# Substitutions in a minibinder against a Gemmatimonadota AhpC/TSA domain protein

The starting design was a 65-residue minibinder with two helices, set against a mixed surface of target helices, loops and strands. The target was an alkyl hydroperoxide reductase subunit C/thiol specific antioxidant (AhpC/TSA) domain-containing protein from unclassified Gemmatimonadota. All structures and binding changes here were computed, not measured.

Target sequence: MRGKASAVARRGAVLPGFMLPAIDGSSVSLESYRGRTNLVVVFAGDKMDESAVAVLLEELVARREEFTLEAAQVLVAVTSRPAAVPQRGRWAFPVLVDDGAHIHRNVGATDAAGRPAPAVFVTDRFREIYAAYLSGQGSALPGAKEILEWLVFINIQCPECGVPEWPT

Starting binder: NEFEPDMTPEERAEYARLSAEYEAYLDANPPGASSRRYRRRRLSIIWNRMQELLRRVYRRRLARR

Here is the predicted structure of the unmutated complex.
């Protein structure tokens, strides 16, 4: 059982930007968050109703306040519109439609056959990847607690990034 | 800000000042598409101060529940 993300192998990489329609009819671009929020991007494929993904999404909703505290925007990308359309206000986060699975494939949210598979990315406000959980590659999906621990780590580092150089 | 009701007047003023400074710096120094160098010392200093303030406010909110 793999419980740990491949975060070390992926650290330093940047999550590609994209623009996708949300199920509420709006358009969401990752560029609008750049510099302003950390990101938690859940690629659900067509498995939004599968127990592991559904449990995670429920945890994200239940702990919304903590994600706000850590300045994180949660985004969910699906490859097909969910059978039940969530009521406005039920979700604390946008649900995006990746028709044709182009973004899923581009970020590696796929199985060995190249089909969309659930994945979770945790990035800082400039989309640097700190954690990647790729269920199509054998990693278990994280719970909200583990994701929040990454976000806390992101927000309290890095002395070299925030400390004036000496002497200057 | 969602946590503003839990801030003291001094914390609101400080957060507003930090937020304005952050946004002004970001507007004057737009990030490159994938540049990690945009995490310049100044932006990170302001960000960390805002986050420290928010954590303090959030702990107070939890203590009141």

In the binder's N-terminal loop, F3 rested on target T68 and L69, and E2 formed a salt bridge with target R64. The binder's other end met the same target helix: Y58 lay against target E65 and L69, R55 paired with target E70, and R61 and R65 paired with target E65.

From helix 1, binder Y22 hydrogen-bonded to target R125 and the G35 backbone, L26 covered target G35 and R36, and E23 and D27 formed salt bridges with that arginine. On helix 2, binder W47 sat among target R36, A71, R125 and N155.

Each trial altered the best binder so far, called the incumbent, and was compared with it.

## Trial 1: S35A

Binder S35, early in helix 2, had no persistent target contact. Predicted binding after S35A was better than that of the starting design, and the substitution was carried forward.

Alanine made no lasting contact either, so the interface did not explain the gain. Its greater helix propensity may have steadied helix 2.

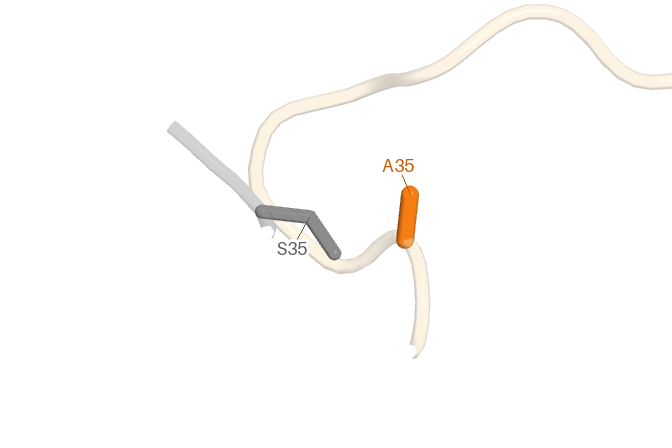
S35A with the earlier binder laid onto the new pose, the old side chain gray and the new one orange; target residues, blue in close-ups, were too distant to draw. Only one of the repeated predictions is pictured each time, with dashes for its possible hydrogen bonds; the text counts only contacts that most of the models share.

## Trial 2: F3L

In the incumbent, binder F3 lay across target E65, T68 and L69. F3L left the modelled hold on the target far looser and was discarded.

The variant could not be placed reliably on the target. Leucine is also hydrophobic, which suggested that the site depended on the size and flat shape of the phenyl ring.

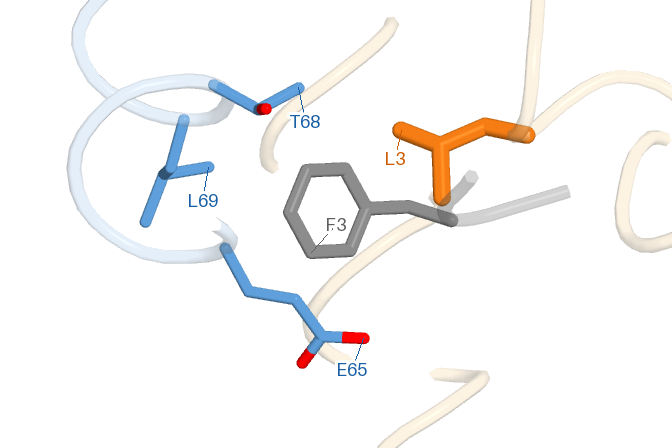
F3L beside target E65, T68 and L69.

## Trial 3: W47H

Binder W47 nestled against target R36, A71 and R125 and hydrogen-bonded to target N155. Here W47H lowered predicted binding, so tryptophan stayed.

Histidine hydrogen-bonded to target R125 and touched both it and N155, while binder S44 gained contact with target P159. However, binder D27 lost its salt bridge to target R36, and binder P31 came away from target R34 and F126. The smaller ring probably filled only part of the space that the indole had spanned.

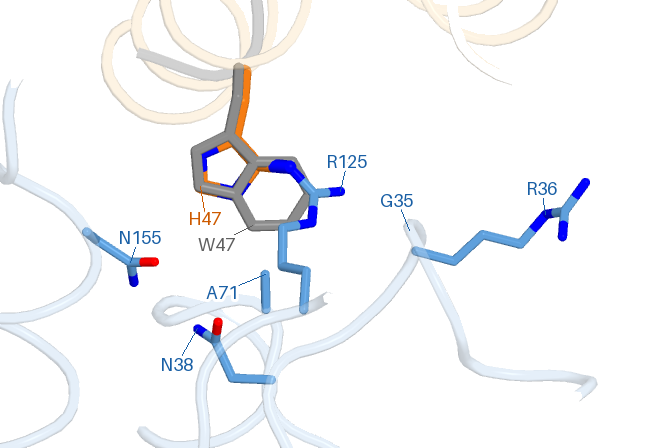
W47H among target R36, A71, R125 and N155.

## Trial 4: Y58H

Binder Y58, late in helix 2, leaned on target E65 and L69 and hydrogen-bonded to that glutamate. Computed binding by the Y58H variant trailed that of the incumbent by a wide margin, and it was dropped.

No dependable bound arrangement emerged. Histidine can donate a hydrogen bond, but it was probably too short and polar to reach the glutamate while covering the leucine.

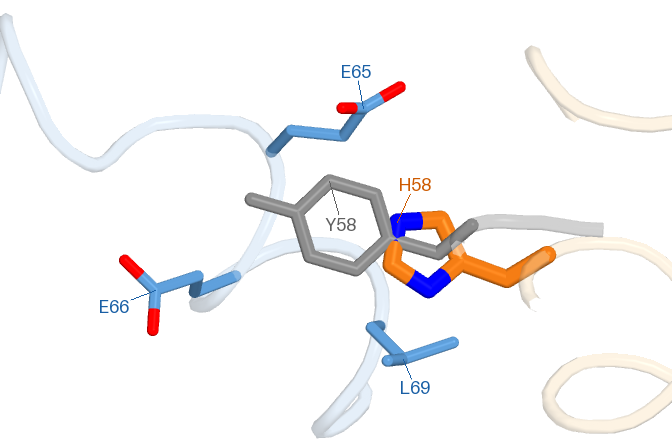
Y58H beside target E65, E66 and L69.

## Trial 5: W47D

This substitution replaced the binder's indole, lodged among target R36, A71, R125 and N155, with a short acid. Predicted binding after W47D was far worse than that of the incumbent, which stood.

The binder's position became uncertain. An acid might seem to suit the nearby arginines, but their flat guanidinium groups and aliphatic stems also pack well against aromatic rings. Charge apparently could not replace that surface.

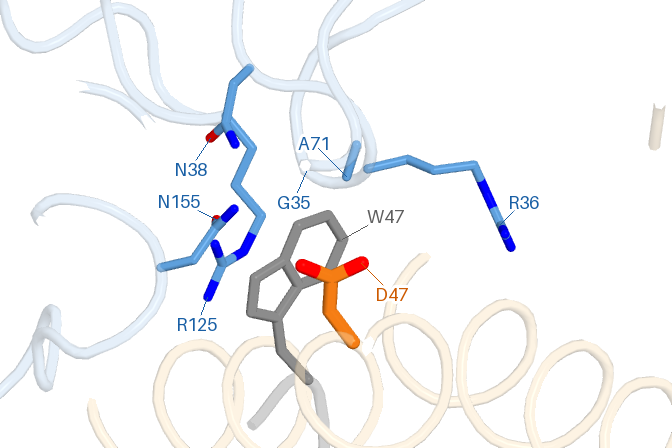
W47D among target R36, A71, R125 and N155.

## Trial 6: S44W

Binder S44, in helix 2, hydrogen-bonded to target R125. S44W left the predicted grip much looser, and serine was retained.

Tryptophan lay against target C158 instead, and binder E2 gained contact with the like-charged target E65. The new packing likely failed to repay the lost hydrogen bond and the cost of fitting a bulky ring there.

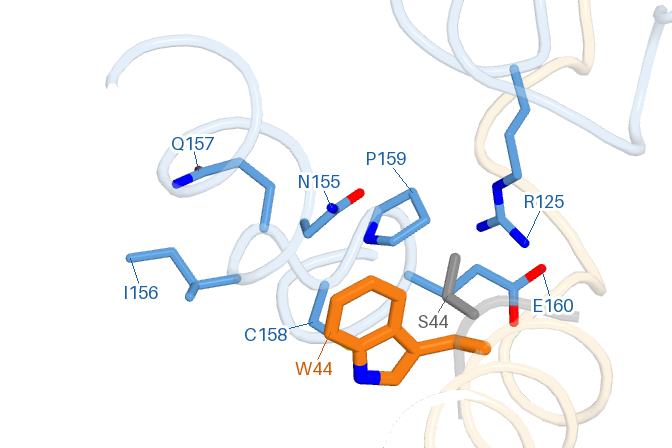
S44W with target R125 and the stretch from N155 to E160.

## Trial 7: P31D, S44Y, Q51R and Y58L

Binder P31, in the loop between the helices, touched target R34 and F126. On helix 2, S44 hydrogen-bonded to target R125, Q51 to the target L69 backbone, and Y58 engaged target E65 and L69. Together, P31D, S44Y, Q51R and Y58L lowered computed binding, and none was kept.

The binder sat differently: Y44 met target C161, R51 hydrogen-bonded to target Y130 and touched F153, and L58 lay on target E149, W150 and F153. Binder D31 had no regular partner. This arrangement seemed a poorer fit, though no single substitution could be blamed.

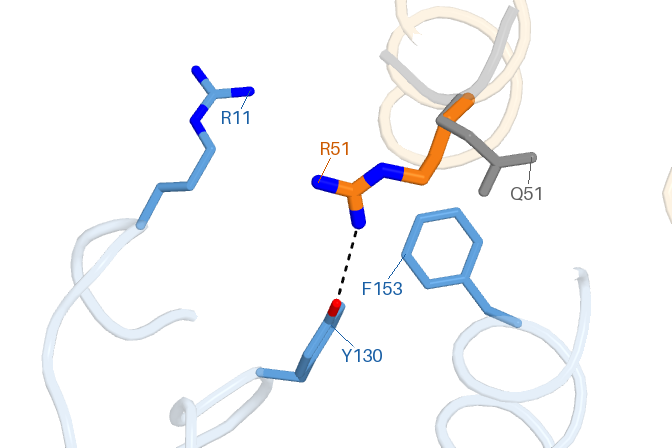
Q51R with target R11, Y130 and F153, the earlier binder laid onto the new pose.

## Trial 8: E2I, S34D, N48R and Q51R

Binder E2 touched and hydrogen-bonded to target T68, close to the like charge of target E65. In helix 2, S34 had no stable contact, N48 grazed target N155 and C158, and Q51 bonded to the target L69 backbone. With E2I, S34D, N48R and Q51R, predicted binding fell far behind that of the incumbent, and the set was rejected.

The binder again shifted. Its I2 lay on target W150 and F153, R48 met target W166, and R51 touched target V152 and formed a salt bridge with target E70. Binder D34 stayed free. These contacts apparently did not make up for the original arrangement, and the individual effects could not be separated.

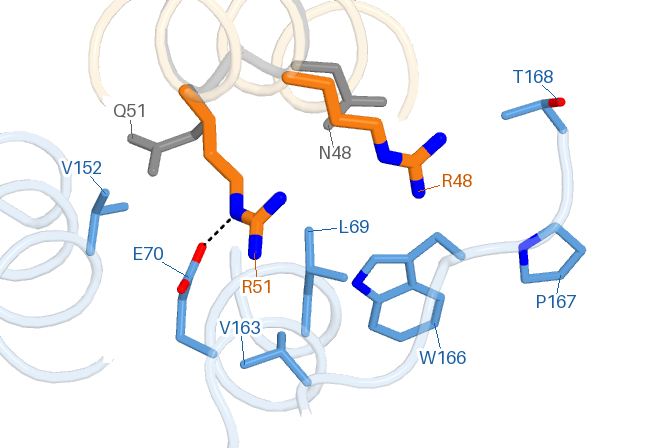
Q51R and N48R with target L69, E70, V152 and W166, the earlier binder laid onto the new pose.

## Trial 9: Y58R

Binder Y58 offered target E65 a hydrogen bond and target L69 a ring to lie against. Modelled binding after Y58R was far worse than that of the incumbent, so tyrosine remained.

The prediction settled on no convincing placement. Arginine could in principle pair with the glutamate, but binder R61 and R65 had done so from the start. Tyrosine's packing probably mattered more than another charge.

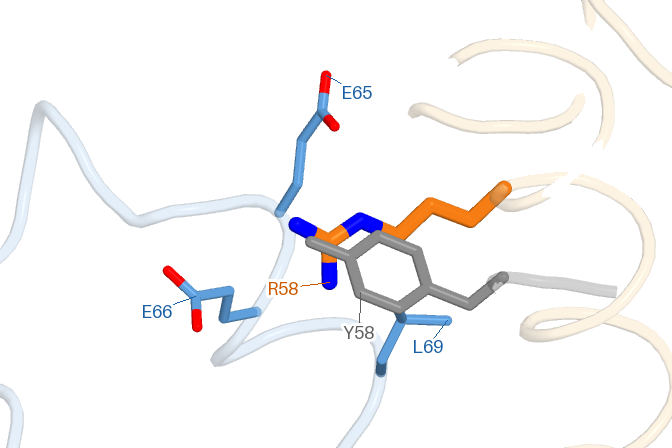
Y58R beside target E65, E66 and L69.

## Trial 10: F3I

The ring of binder F3 covered target E65, T68 and L69. F3I left the computed hold far looser and was not adopted.

Isoleucine only brushed target T68 and L69. Binder L26 gained contact with target F126, but E2 lost its packing on target T68, D27 its salt bridge to target R36, and P31 its contact with target R34. The shorter, beta-branched side chain seemed to reach the helix poorly, unsettling distant contacts too.

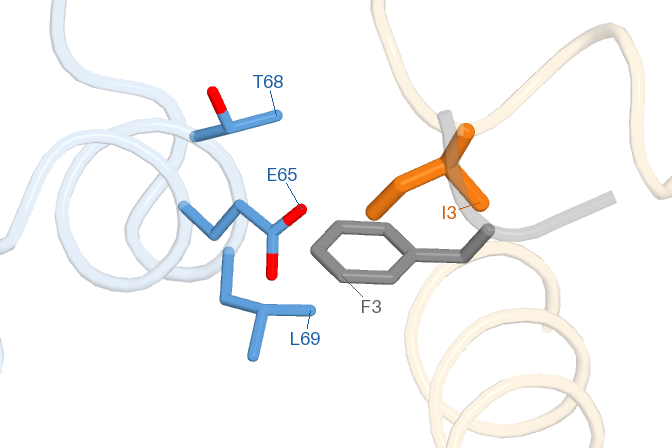
F3I beside target E65, T68 and L69.

## Trial 11: F3Y

This substitution added a hydroxyl to the binder ring that rested on target E65, T68 and L69. Here F3Y sharply lowered predicted binding, and phenylalanine stayed.

There was no trustworthy complex to inspect. The hydroxyl may have clashed or been buried without a partner. Alongside leucine and isoleucine, this pointed to a specific preference for a plain phenyl ring.

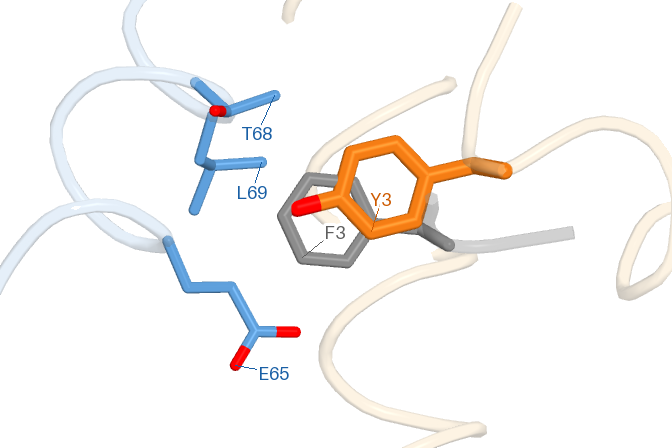
F3Y beside target E65, T68 and L69.

## Trial 12: P31E

Binder P31 rested against target R34 and F126 from the connecting loop. Predicted binding by the P31E variant surpassed that of the incumbent, and the substitution joined S35A.

Glutamate held no steady contact, while binder Q51 gained packing against target N155. Removing proline's backbone constraint may have let helix 2 settle better, but the contacts did not establish a cause.

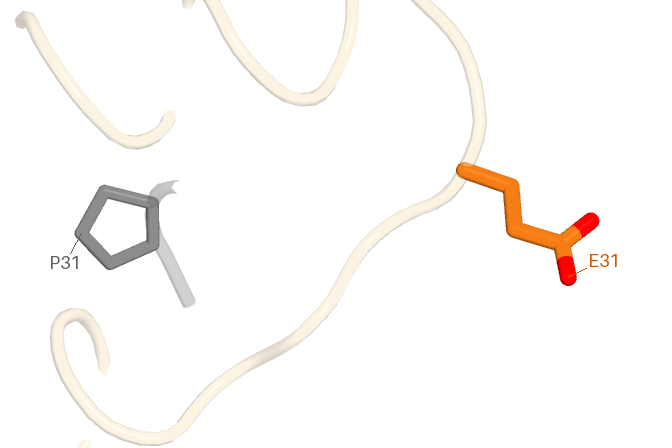
P31E with the earlier binder laid onto the new pose and no target residue near enough to draw.

## Trial 13: W47E

Binder W47 still lay against target R36, A71 and R125 and bonded to target N155. Computed binding after W47E was far worse than that of the new incumbent, and the variant was discarded.

As with aspartate, no clear binding mode appeared. A longer acid did not help, supporting the inference that this site favored a broad aromatic surface.

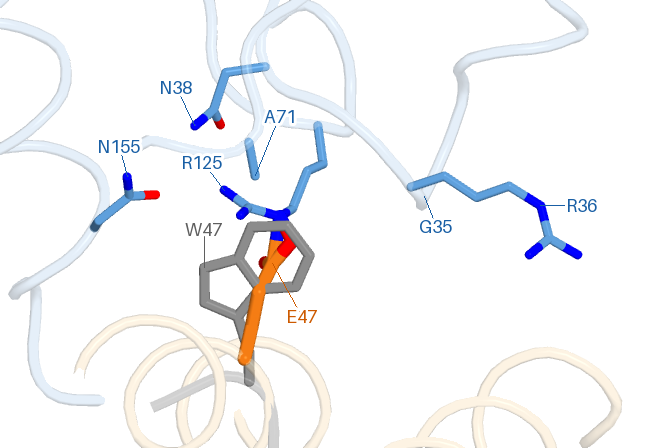
W47E among target R36, A71, R125 and N155.

## Trial 14: R41S

Binder R41, in helix 2, had no consistent target partner. R41S left the modelled grip much looser, so arginine was kept.

Serine also lacked a partner, but binder W47 lost its hydrogen bond to target N155, and binder Q51 lost its packing there. Arginine may have supported the helix or supplied longer-range attraction to nearby target E160. Its own contacts gave no warning of so large an effect.

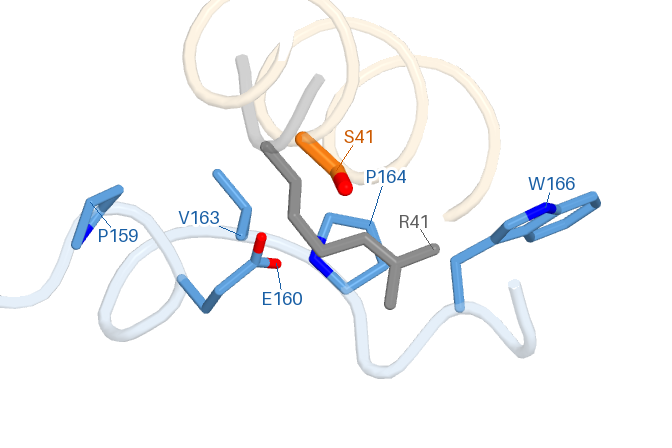
R41S near target P159, E160, V163, P164 and W166.

## Trial 15: L26E

Binder L26, in helix 1, covered target G35 and R36. Here L26E greatly lowered predicted binding and was rejected.

The variant found no well-defined seat. Despite the neighboring target arginine, a carboxylate pressed against the loop backbone would likely be costly to strip of water, whereas leucine offered nonpolar packing.

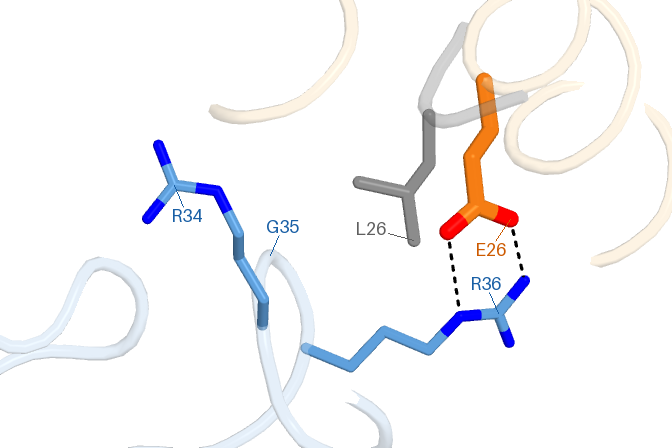
L26E beside target R34, G35 and R36.

## Trial 16: A24R, D27N, M50R and E52A

Binder D27 in helix 1 by now only skimmed target R36. Binder A24 on the same helix, and M50 and E52 on helix 2, had no lasting contacts. With A24R, D27N, M50R and E52A, computed binding surpassed that of the incumbent, and all four were carried forward.

Binder N27 likewise skimmed target R36, the other three stayed unengaged, and binder E2 lost its hydrogen bond to target T68. The contacts therefore did not explain the gain. A more positive net charge may have suited the target's acidic patches, but no substitution was tested alone.

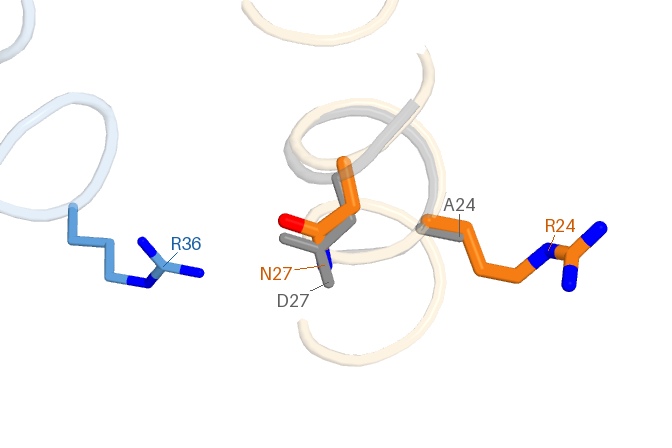
D27N and A24R with target R36.

## Trial 17: A33E

Binder A33, at the start of helix 2, made no sustained target contact. Predicted binding after A33E was on par with that of the incumbent, which was retained.

Glutamate found no partner, although binder R41 gained contact with target V163. The new side chain probably remained in solvent.

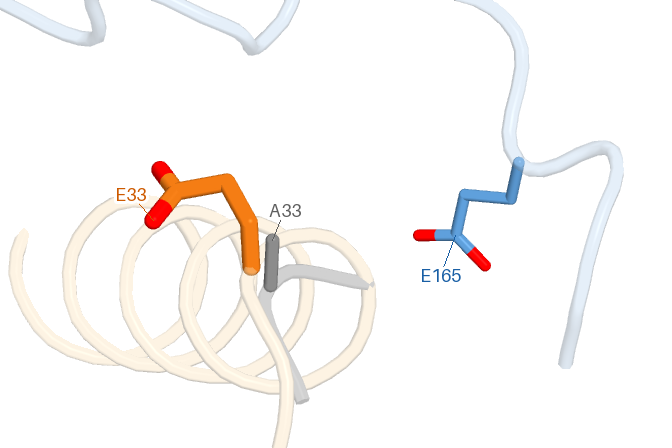
A33E near target E165.

## Trial 18: A33R

The same unengaged binder alanine was replaced with a positive residue. A33R left the modelled hold about as it was, and alanine stayed.

Arginine formed no stable contact, and binder R40 lost its packing on target F126. Tolerance of either charge suggested that position 33 contributed little to the interface.

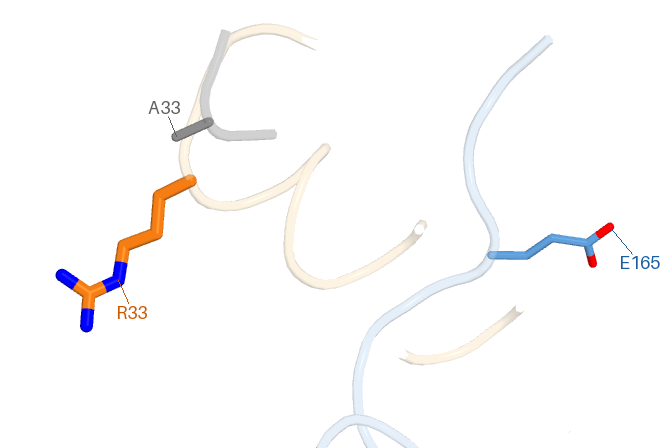
A33R near target E165.

## The best design and what the target wants

The best design came from trial 16 and carried A24R, D27N, P31E, S35A, M50R and E52A. Its predicted binding was far better than that of the start, with a confidently modelled interface.

Final binder: NEFEPDMTPEERAEYARLSAEYERYLNANPEGASARRYRRRRLSIIWNRRQALLRRVYRRRLARR

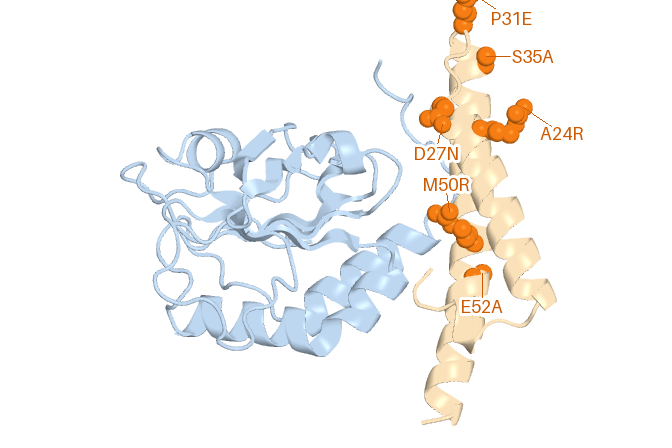
The final complex, with the target pale blue, the binder pale orange and side chains that differ from the start as orange spheres.

The predictions favored a specific set of binder anchors: phenylalanine at 3 and tyrosine at 58 on the target helix around E65 and L69, tryptophan at 47 among target R36, A71, R125 and N155, and nonpolar leucine at 26 over target G35 and R36. They also preferred serine to tryptophan at binder position 44, and arginine to serine at 41, which ended up against target E160.

Polar contacts surrounded these anchors in the final model, though they were not tested individually. Binder Y22, N48 and Q51 hydrogen-bonded to the target backbone at G35, Q157 and L69, respectively. Binder E2 and E23 paired with target R64 and R36, binder R55 with target E70, and binder R61 and R65 with target E65.

The predictions disfavored shrinking the aromatic anchors, adding a hydroxyl to binder F3, and trading packing for a charge merely because an opposite charge lay nearby. They favored keeping that core intact and adjusting its surroundings, where every retained new side chain made little or no direct contact with the target.